# Design review: a nanobody against a phosphatase-like domain

The target was the phosphatase-like domain of a beta-lactamase hydrolase-like protein from Alphaproteobacteria.

Target sequence: MTDFRRVTDDLSVSPQIRVEDVEEAARQGFRTIINNRPDGETPDQPPSREIEAAAQAAGLAYFHIPVTGGPTPQQVETTGKVLADAARPVLAFCRSGTRSIVTWSLCQAASGARPRDELVELGRQAGYDLSGVLGG

The site combined a loop rich in glycine and proline, a polar, positively charged segment, and a largely hydrophobic helical surface running toward the C-terminus. The binder was a 120-residue nanobody, and both chains are numbered sequentially, without an antibody numbering scheme.

Starting design: QVQLQESGGGLVQAGGSLRLSCAASGRTDGIFHIAWFRQTPGKEREFVAAIMQPVTLILYADSVKGRLTISRGNAKNTVSLQMNVLKPDDTAVYYCAAFVIRGDDIDDYWGQGTQVTVSS

Computed backbone of the complex, before any changes:
């Protein structure tokens, strides 16, 4: 089934979602989807355009912010604006959720919204080790 | 494989300064950030400072803010840690670490460390 991993009240991250998972996200109350995965990473990967179409049909906002390695400064800034302005809660995904939670955590650190040790612990509770990324 | 080489450690009196350097070599593609950690005998390794790529975000441990400055060096994949107003509590082995993101994986590489000793 779905594997939406709660990070905060406002954010969950996930491995790759299927097109049909978008309606489940809407049922769970998500209002925005961020896709952090570049198209074409694997042959079976749903294209961003198909997930976007499902999001629109379900009344969810959709953003494609593809992250290949570490996020760029522009991607961190863009993601920060989306997280500040878009309807909440947000579901962000990539292949494993790692790039999504990394990008989110950098937005939090850059704005000073949460201290580093809190971000590492939130990551751990969601199943991700952010201690290296956040220096800790 | 990433190799890290620290330099610049030594003995200094309290209130003094040192500048540590870290150079990464080998397969350095995908290095996301380079960080400094330190460890005293009998304690866990603790974070000191990090500088991120491609994001120019700099992070410091609270205990070192205002006294230590991390910056990029002149050479590619080199960082420096300027250490001012040193205290005996700053005595530790200082390790450089590089963190590499490859899709779903985060790998870490560590140097051998350089000793910093601050006498009272």
């Amino acid at each position: 089934m779905t594997d939406f991993r709660r990070v905060t009240d406002d954010l969950s991250v996930s491995p790759q979602i299927r097109v049909e998972d978008v309606e489940e996200a809407a049922r769970q109350g998500f209002r925005t989807i961020i896709n952090n995965r570049p198209d074409g990473e694997t042959p079976d990967q749903p294209p961003s355009r198909e997930i976007e179409a499902a999001a629109q049909a379900a009344g969810l906002a959709y953003f494609h912010i593809p992250v290949t390695g570490g996020p760029t400064p522009q991607q961190v800034e863009t993601t920060g604006k989306v997280l500040a302005d878009a309807a909440r809660p947000v579901l962000a995904f990539c292949r494993s959720g790692t790039r999504s939670i990394v990008t989110w955590s950098l937005c939090q650190a850059a704005s000073g919204a949460r201290p580093r040790d809190e971000l590492v612990e939130l990551g751990r509770q969601a199943g991700y080790d952010l201690s290296g990324v956040l220096g800790g | 494989q990433v190799q890290l080489q620290e330099s610049g450690g030594g003995l200094v009196q309290a209130g003094g300064s040192l500048r540590l350097s870290c150079a990464a070599s080998g397969r350095t593609d995908g290095i996301f950030h380079i960080a400094w950690f330190r460890q005293t005998p009998g304690k866990e390794r603790e974070f000191v400072a990090a500088i991120m790529q491609p994001v120019t975000l700099i992070l410091y441990a609270d205990s070192v803010k205002g006294r230590l400055t991390i910056s990029r060096g002149n050479a590619k994949n080199t960082v420096s840690l300027q250490m001012n107003v040193l205290k005996p509590d700053d005595t530790a082995v200082y390790y450089c670490a590089a963190f590499v993101i490859r899709g779903d994986d985060i790998d870490d590489y560590w140097g051998q460390g350089t000793q910093v000793t601050v006498s009272s």

At the start, CDR1 lay against target G70, P71, L106 and V133, and CDR2 against P73, L106, A110 and L134. CDR3 reached the target's G69–G70 loop and R95–R99 segment, while framework residues covered its C-terminus.

Every structure and binding outcome here came from computation, and none from experiment. Each round was compared with the reference, the best design up to that point, which stayed in place unless a variant outperformed it.

## Round 1: D104E and I106T

These CDR3 substitutions together gave a large predicted loss. Binder D104 had formed salt bridges with target R95 and R99 and a hydrogen bond with S96, while binder I106 lay against target T98 and V133. The variant lengthened the acid and made its hydrophobic neighbor smaller and more polar. It could not be placed reliably on the target, and the two effects could not be separated.

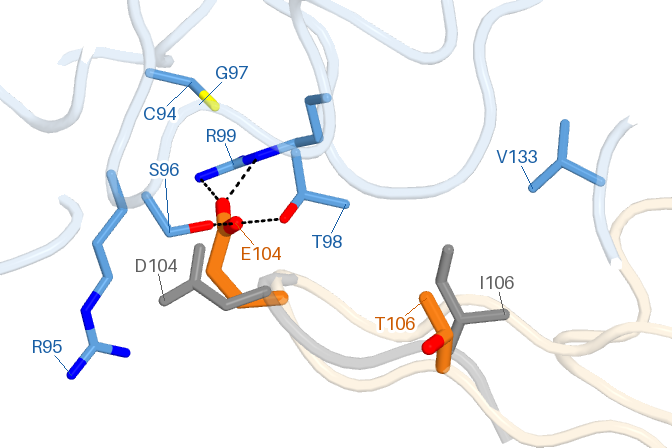
D104E and I106T near target R95, S96, T98, R99 and V133, with old side chains gray, new ones orange and target residues blue. Throughout, dashed lines are the polar contacts of just the one model drawn; the text follows the consensus of the predictions, so the two can differ.

## Round 2: F32N and I106R

The pair was predicted to impair binding severely. In CDR1, F32 had covered target G70, P71, L106 and V133, a nonpolar patch well suited to an aromatic ring. No dependable binding geometry emerged for the variant. Losing that ring or bringing arginine close to the target's basic segment could each have been responsible.

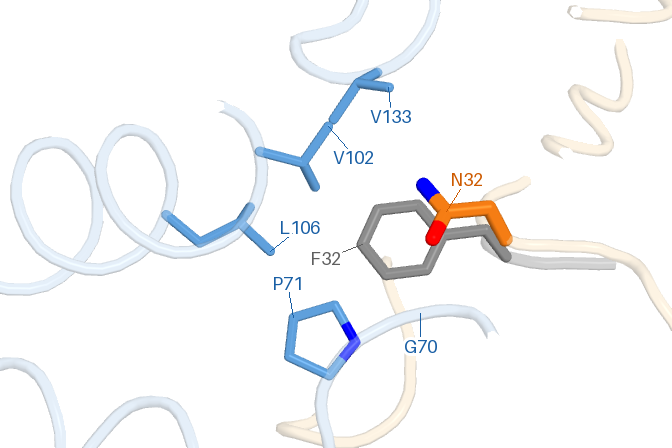
F32N near target G70, P71, L106 and V133, with the variant overlaid on the earlier pose.

## Round 3: F32M and G103Y

The predicted effect was neutral. Binder M32 kept target G70 and V133 but lost P71 and L106. In CDR3, G103 had only grazed the target, whereas Y103 rested against target E41 and made a backbone hydrogen bond with T68. The new contacts may have offset the lost ones, or neither change mattered much.

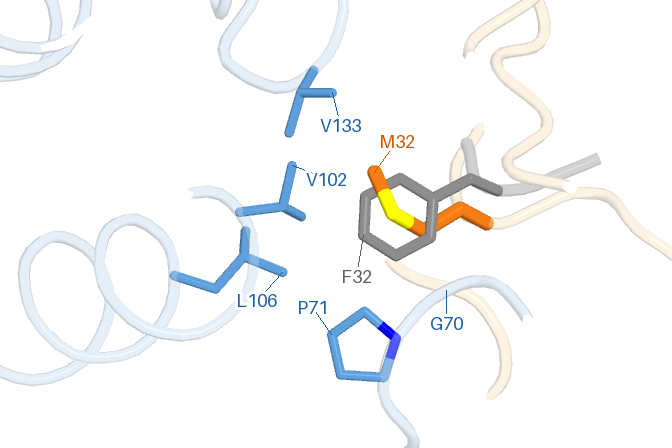
F32M beside target G70, P71, V102, L106 and V133.

## Round 4: F32Y and H33V

This CDR1 pair outperformed the reference in silico and was carried forward. Y32 kept the ring against target G70, P71 and L106, gave up V133, and added a hydrogen bond to the P71 backbone. V33 still touched target V133, without the histidine's hydrogen bonding to the G132 and V133 backbone.

Elsewhere, binder M52 gained target L134 and binder I101 gained target V133, while binder L57 lost target A110. Tyrosine plausibly suited a nonpolar patch edged by an available backbone group, although neither substitution was tested alone.

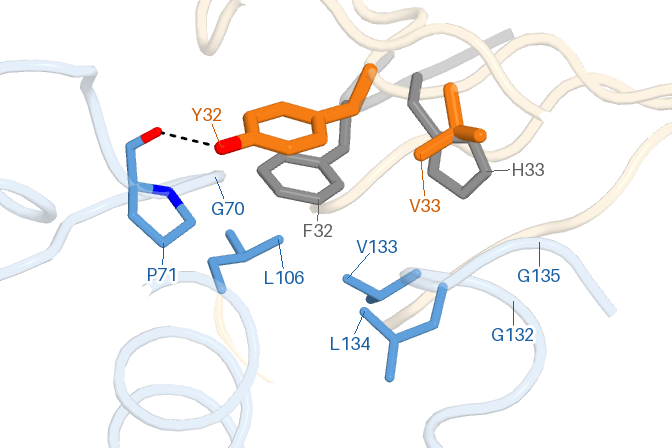
F32Y and H33V among target G70, P71, L106, G132 and V133.

## Round 5: Y32R and D104G

A large predicted loss followed, and the modelled complex was too uncertain to interpret. The substitutions removed both the binder's ring at target P71 and its carboxylate at target S96 and R99. Disturbing a nonpolar and a polar contact region together may have left too little to define the orientation.

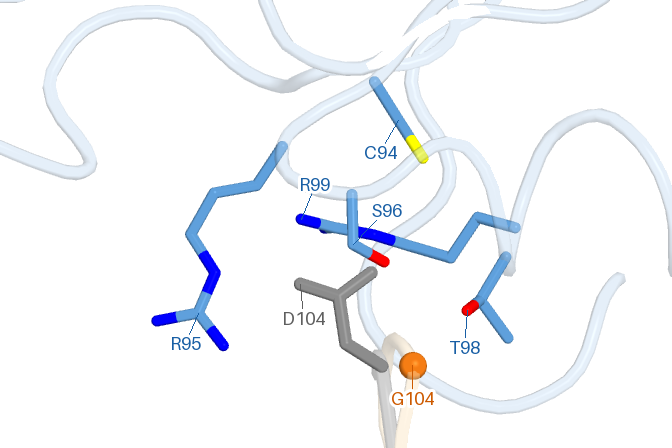
D104G near target R95, S96 and R99, with the variant overlaid on the earlier pose.

## Round 6: P54D and D104E

The predicted effect was strongly negative. Binder E104 remained well engaged, keeping the S96 hydrogen bond and R99 salt bridge on the target and adding hydrogen bonding to T98. In CDR2, however, D54 scarcely reached target P73, which the proline had rested against, and binder M52 lost target L106. The contacts pointed toward P54D, since a charged side chain is a poor partner for a proline ring, but this remained an inference.

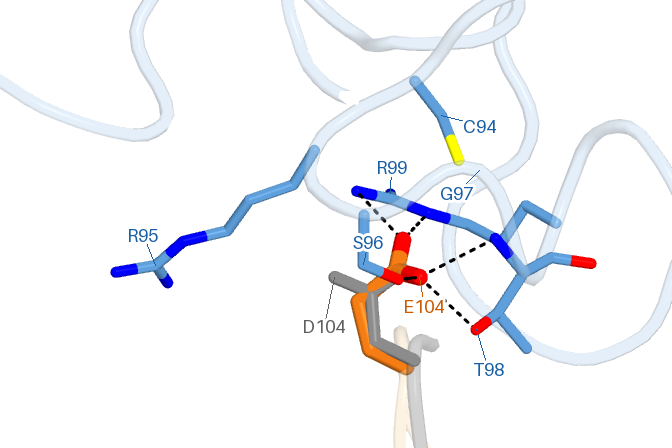
D104E beside target R95, S96, T98 and R99.

## Round 7: I101V

On its own, this CDR3 substitution was predicted to impair binding sharply. I101 had spanned target G69, G70 and V133, whereas V101, shorter by one carbon, reached only G70. The position appeared to need enough length to bridge the glycine loop and the helix carrying V133.

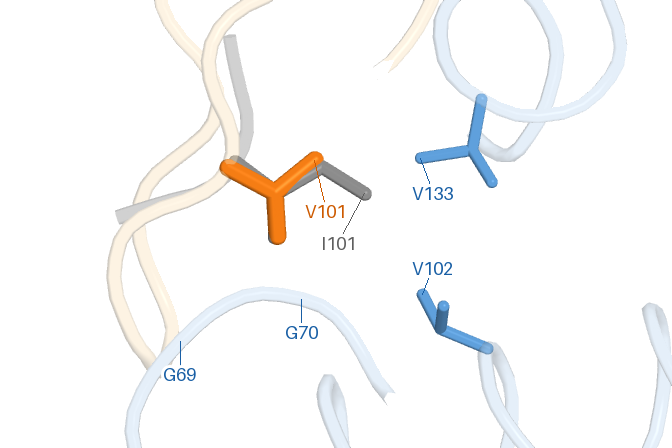
I101V with target G69, G70, V102 and V133.

## Round 8: V33A

The variant underperformed in silico. Binder V33 had sat against target V133, but alanine only brushed G132 and V133. Binder V55 also lost target P73, while binder L59 gained target R116. A methyl group was probably too small to fill the space beside V133.

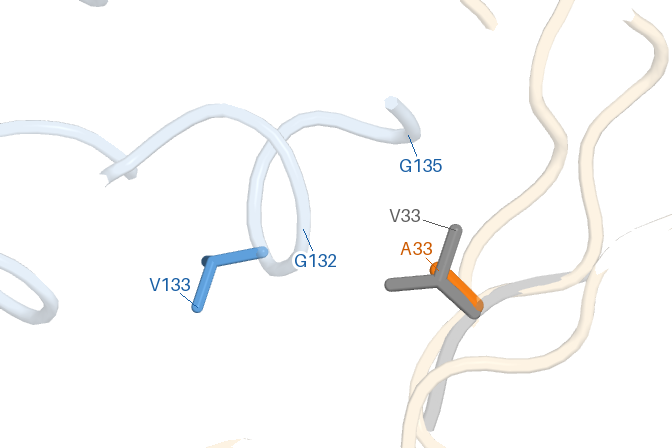
V33A next to target G132, V133 and G135.

## Round 9: M52V and V55L

These CDR2 substitutions brought a predicted gain, and the variant became the reference. V52 kept target L106 but gave up L134. V55 had touched only target P73, whereas L55 extended to V76 and L106 as well, and binder L57 regained target A110. Leucine's longer reach across this hydrophobic surface was a likely explanation, though the round did not separate it from M52V.

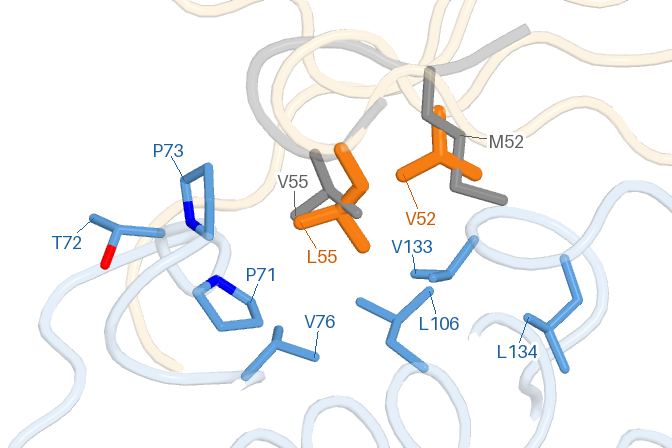
V55L and M52V near target P73, V76, L106 and L134.

## Round 10: P54V and I101R

This combination underperformed by a wide margin in silico. Neither new residue held a persistent contact, so binder 54 no longer covered target P73 and binder 101 no longer bridged target G70 and V133. The binder shifted, and its framework residues F37 and F47 lost their contacts with the target's C-terminal glycines. Arginine may have been hard to accommodate in a nonpolar space, but losing the rigid proline could also have contributed.

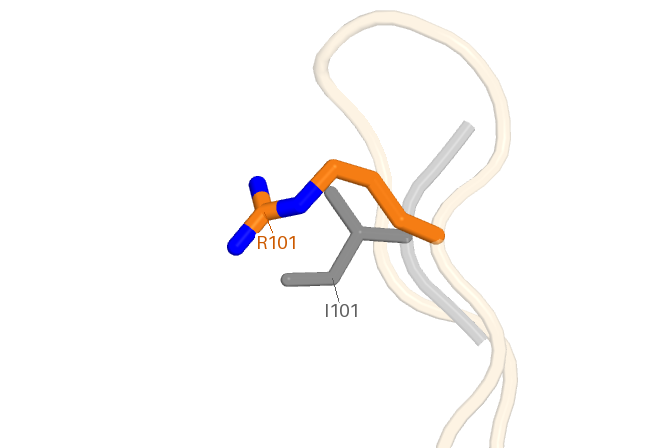
I101R with the old binder overlaid on the new pose, where no target residue is close enough to be drawn.

## Round 11: L55F and I101L

Together these were predicted to impair binding. Binder F55 touched target T72, P73 and V76 but no longer L106. Binder L101 still bridged target G70 and V133, without G69, and binder D104 gained a hydrogen bond to the target's S96 backbone. The ring may have fitted less well than leucine near L106, but this round alone could not assign the loss.

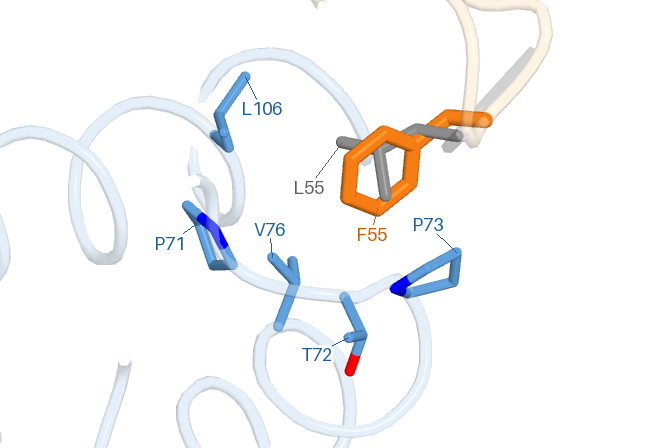
L55F beside target T72, P73, V76 and L106.

## Round 12: D104F

The predicted effect was negative. F104 lay against target R95 but could make neither the S96 hydrogen bond nor the R99 salt bridge. Binder G103 exchanged its backbone hydrogen bond with target T68 for one with R99, and binder F37 and L57 lost target G135 and A110, respectively. Nonpolar bulk seemed a poor replacement for a carboxylate in this positively charged region.

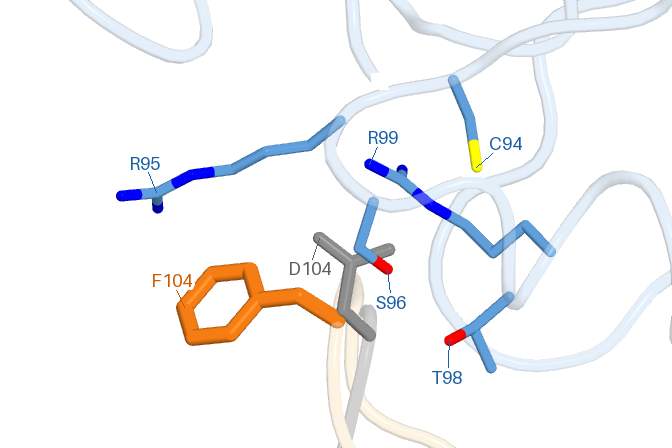
D104F near target R95, S96 and R99.

## Round 13: L55Y and F99Y

The result was a large predicted loss. Binder Y55 retained only target P73, giving up V76 and L106, while Y99 in CDR3 lay against target G132 just as phenylalanine had. Binder V52 lost target L106 and binder I101 lost target V133, and added contacts from binder D104 did not compensate. A poor aromatic fit at 55 would agree with round 11, although F99Y could not be cleared.

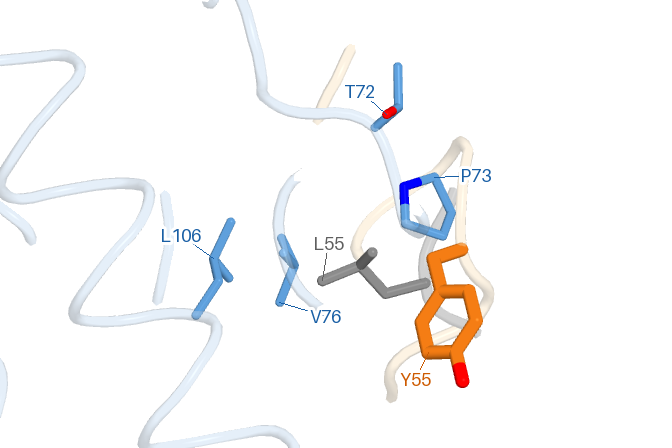
L55Y with target T72, P73, V76 and L106.

## Round 14: I101L

Alone, I101L was predicted to improve binding, and it was carried forward. Leucine kept the bridge between target G70 and V133 while releasing G69. Binder D104 gained a hydrogen bond to the target's S96 backbone and contact with T98 but no longer lay against R95, and binder F37 lost target G135.

Leucine's different branching may have let CDR3 settle better against the polar segment. Because round 11 had used the same reference, this result also identified L55F as the unfavorable member of that pair.

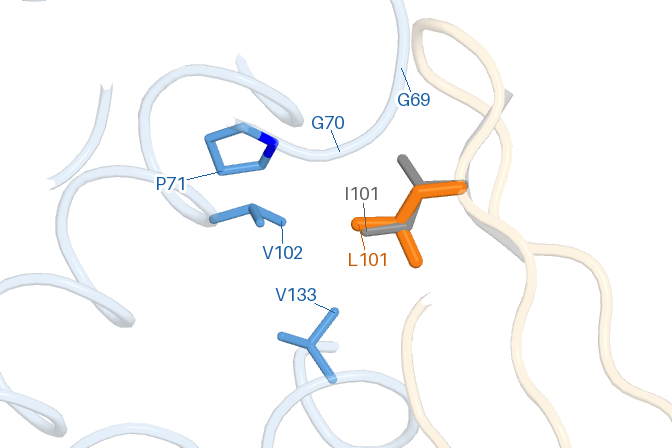
I101L among target G69, G70, V102 and V133.

## Round 15: L101A and I106T

The predicted effect was heavily negative. Binder A101 lost target V133 and only skimmed G69 and G70. Binder I106 was by then marginal to the interface, as was T106. A renewed salt bridge between binder D104 and target R95 did not rescue the variant. Shortening 101 was the likelier cause, given the result with valine.

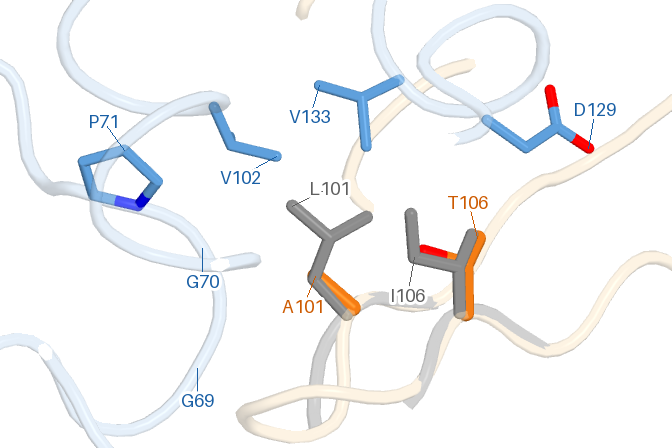
L101A and I106T near target G69, G70, D129 and V133.

## Round 16: L55S

This single substitution produced a large predicted loss. Serine kept target P73 but reached neither V76 nor L106. The variant fell behind even though binder F37 gained target G135 and G136, and binder D62 no longer sat near the like-charged target D117. This was direct support for hydrophobic coverage at 55.

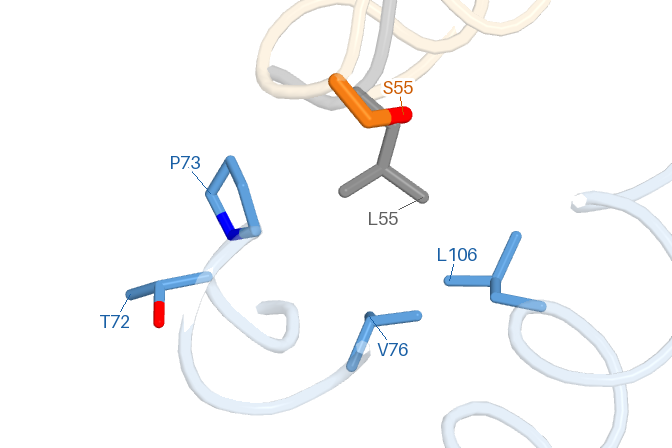
L55S beside target P73, V76 and L106.

## Round 17: D104E

Predicted binding was essentially unchanged, so aspartate stayed. Glutamate preserved the hydrogen bonds to target S96 and the salt bridge with R99, and traded contact with T98 for R95. Binder G103 lost its backbone hydrogen bond with target T68. Either acid appeared acceptable, suggesting that I106T and P54D drove the losses in rounds 1 and 6, although those rounds used earlier references.

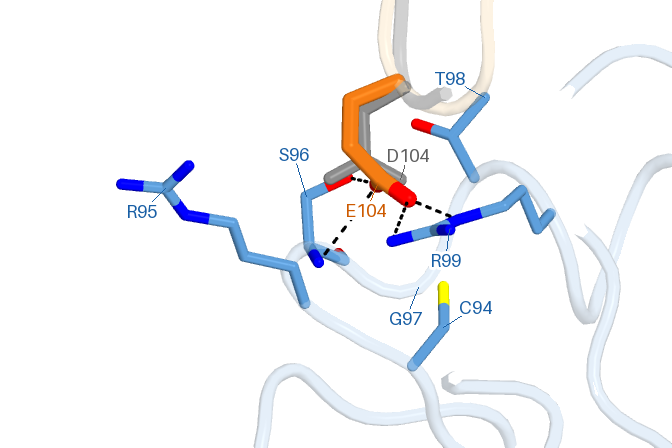
D104E near target R95, S96, T98 and R99.

## Round 18: L59F and L101Y

The pair underperformed in silico. In CDR2, F59 added target A109 to R116 and L134, while binder Y101 added target G69 and V102 to G70 and V133. Binder D104 also engaged target R99 further, but binder V52 lost target L106. The broader contacts did not explain the loss, though the larger rings may have disturbed the neighboring fit.

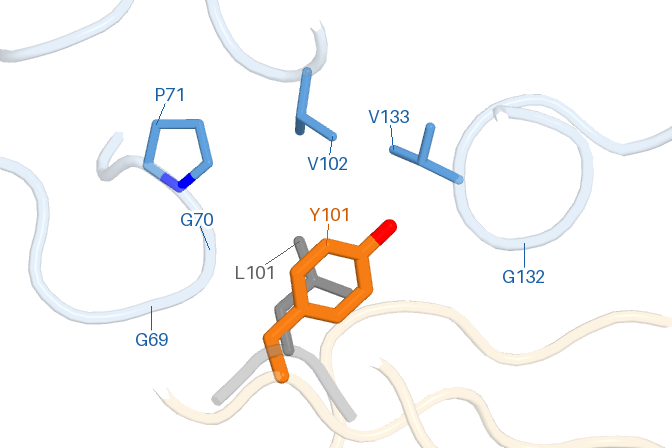
L101Y among target G69, G70, V102 and V133.

## The final design and what the target favored

The best design was the round 14 variant, carrying F32Y, H33V, M52V, V55L and I101L. It showed a large predicted gain over the start, and its interface was modelled with confidence.

Final design: QVQLQESGGGLVQAGGSLRLSCAASGRTDGIYVIAWFRQTPGKEREFVAAIVQPLTLILYADSVKGRLTISRGNAKNTVSLQMNVLKPDDTAVYYCAAFVLRGDDIDDYWGQGTQVTVSS

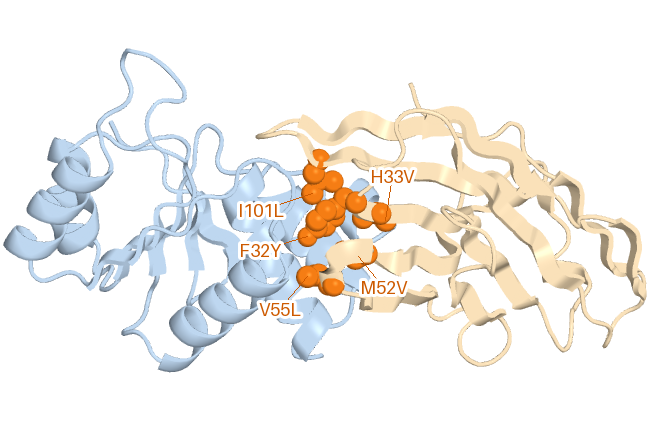
The whole final complex, with the target pale blue, the binder pale orange and side chains that differ from the start as orange spheres.

The predictions favored close-fitting, medium-sized hydrophobic side chains around target L106 and V133. The clearest cases were binder L55, spanning target P73, V76 and L106, and binder L101, bridging target G70 and V133. Valine at binder 33 was preferred to alanine beside target V133. Tyrosine at binder 32, supported only as part of a pair, combined nonpolar contact with a hydrogen bond to the target's P71 backbone. At the polar segment, the predictions favored an acid at binder 104, either aspartate or glutamate, facing target S96 and R99.

Binder F47, V52, P54, L57, L59 and F99 completed the nonpolar surface, though their individual contributions were not isolated. Binder D62 remained close to target D117, a possible repulsion that no substitution addressed.

The predictions argued against shortening 33 or 101, placing serine or an aromatic ring at 55, and replacing the acid at 104 with phenylalanine. Replacing P54 or I106, or introducing arginine at 32 or 101, also accompanied large predicted losses, but only in paired substitutions. Overall, the computed results favored side chains sized to bridge the target's loops and helices over those that simply touched more of its surface.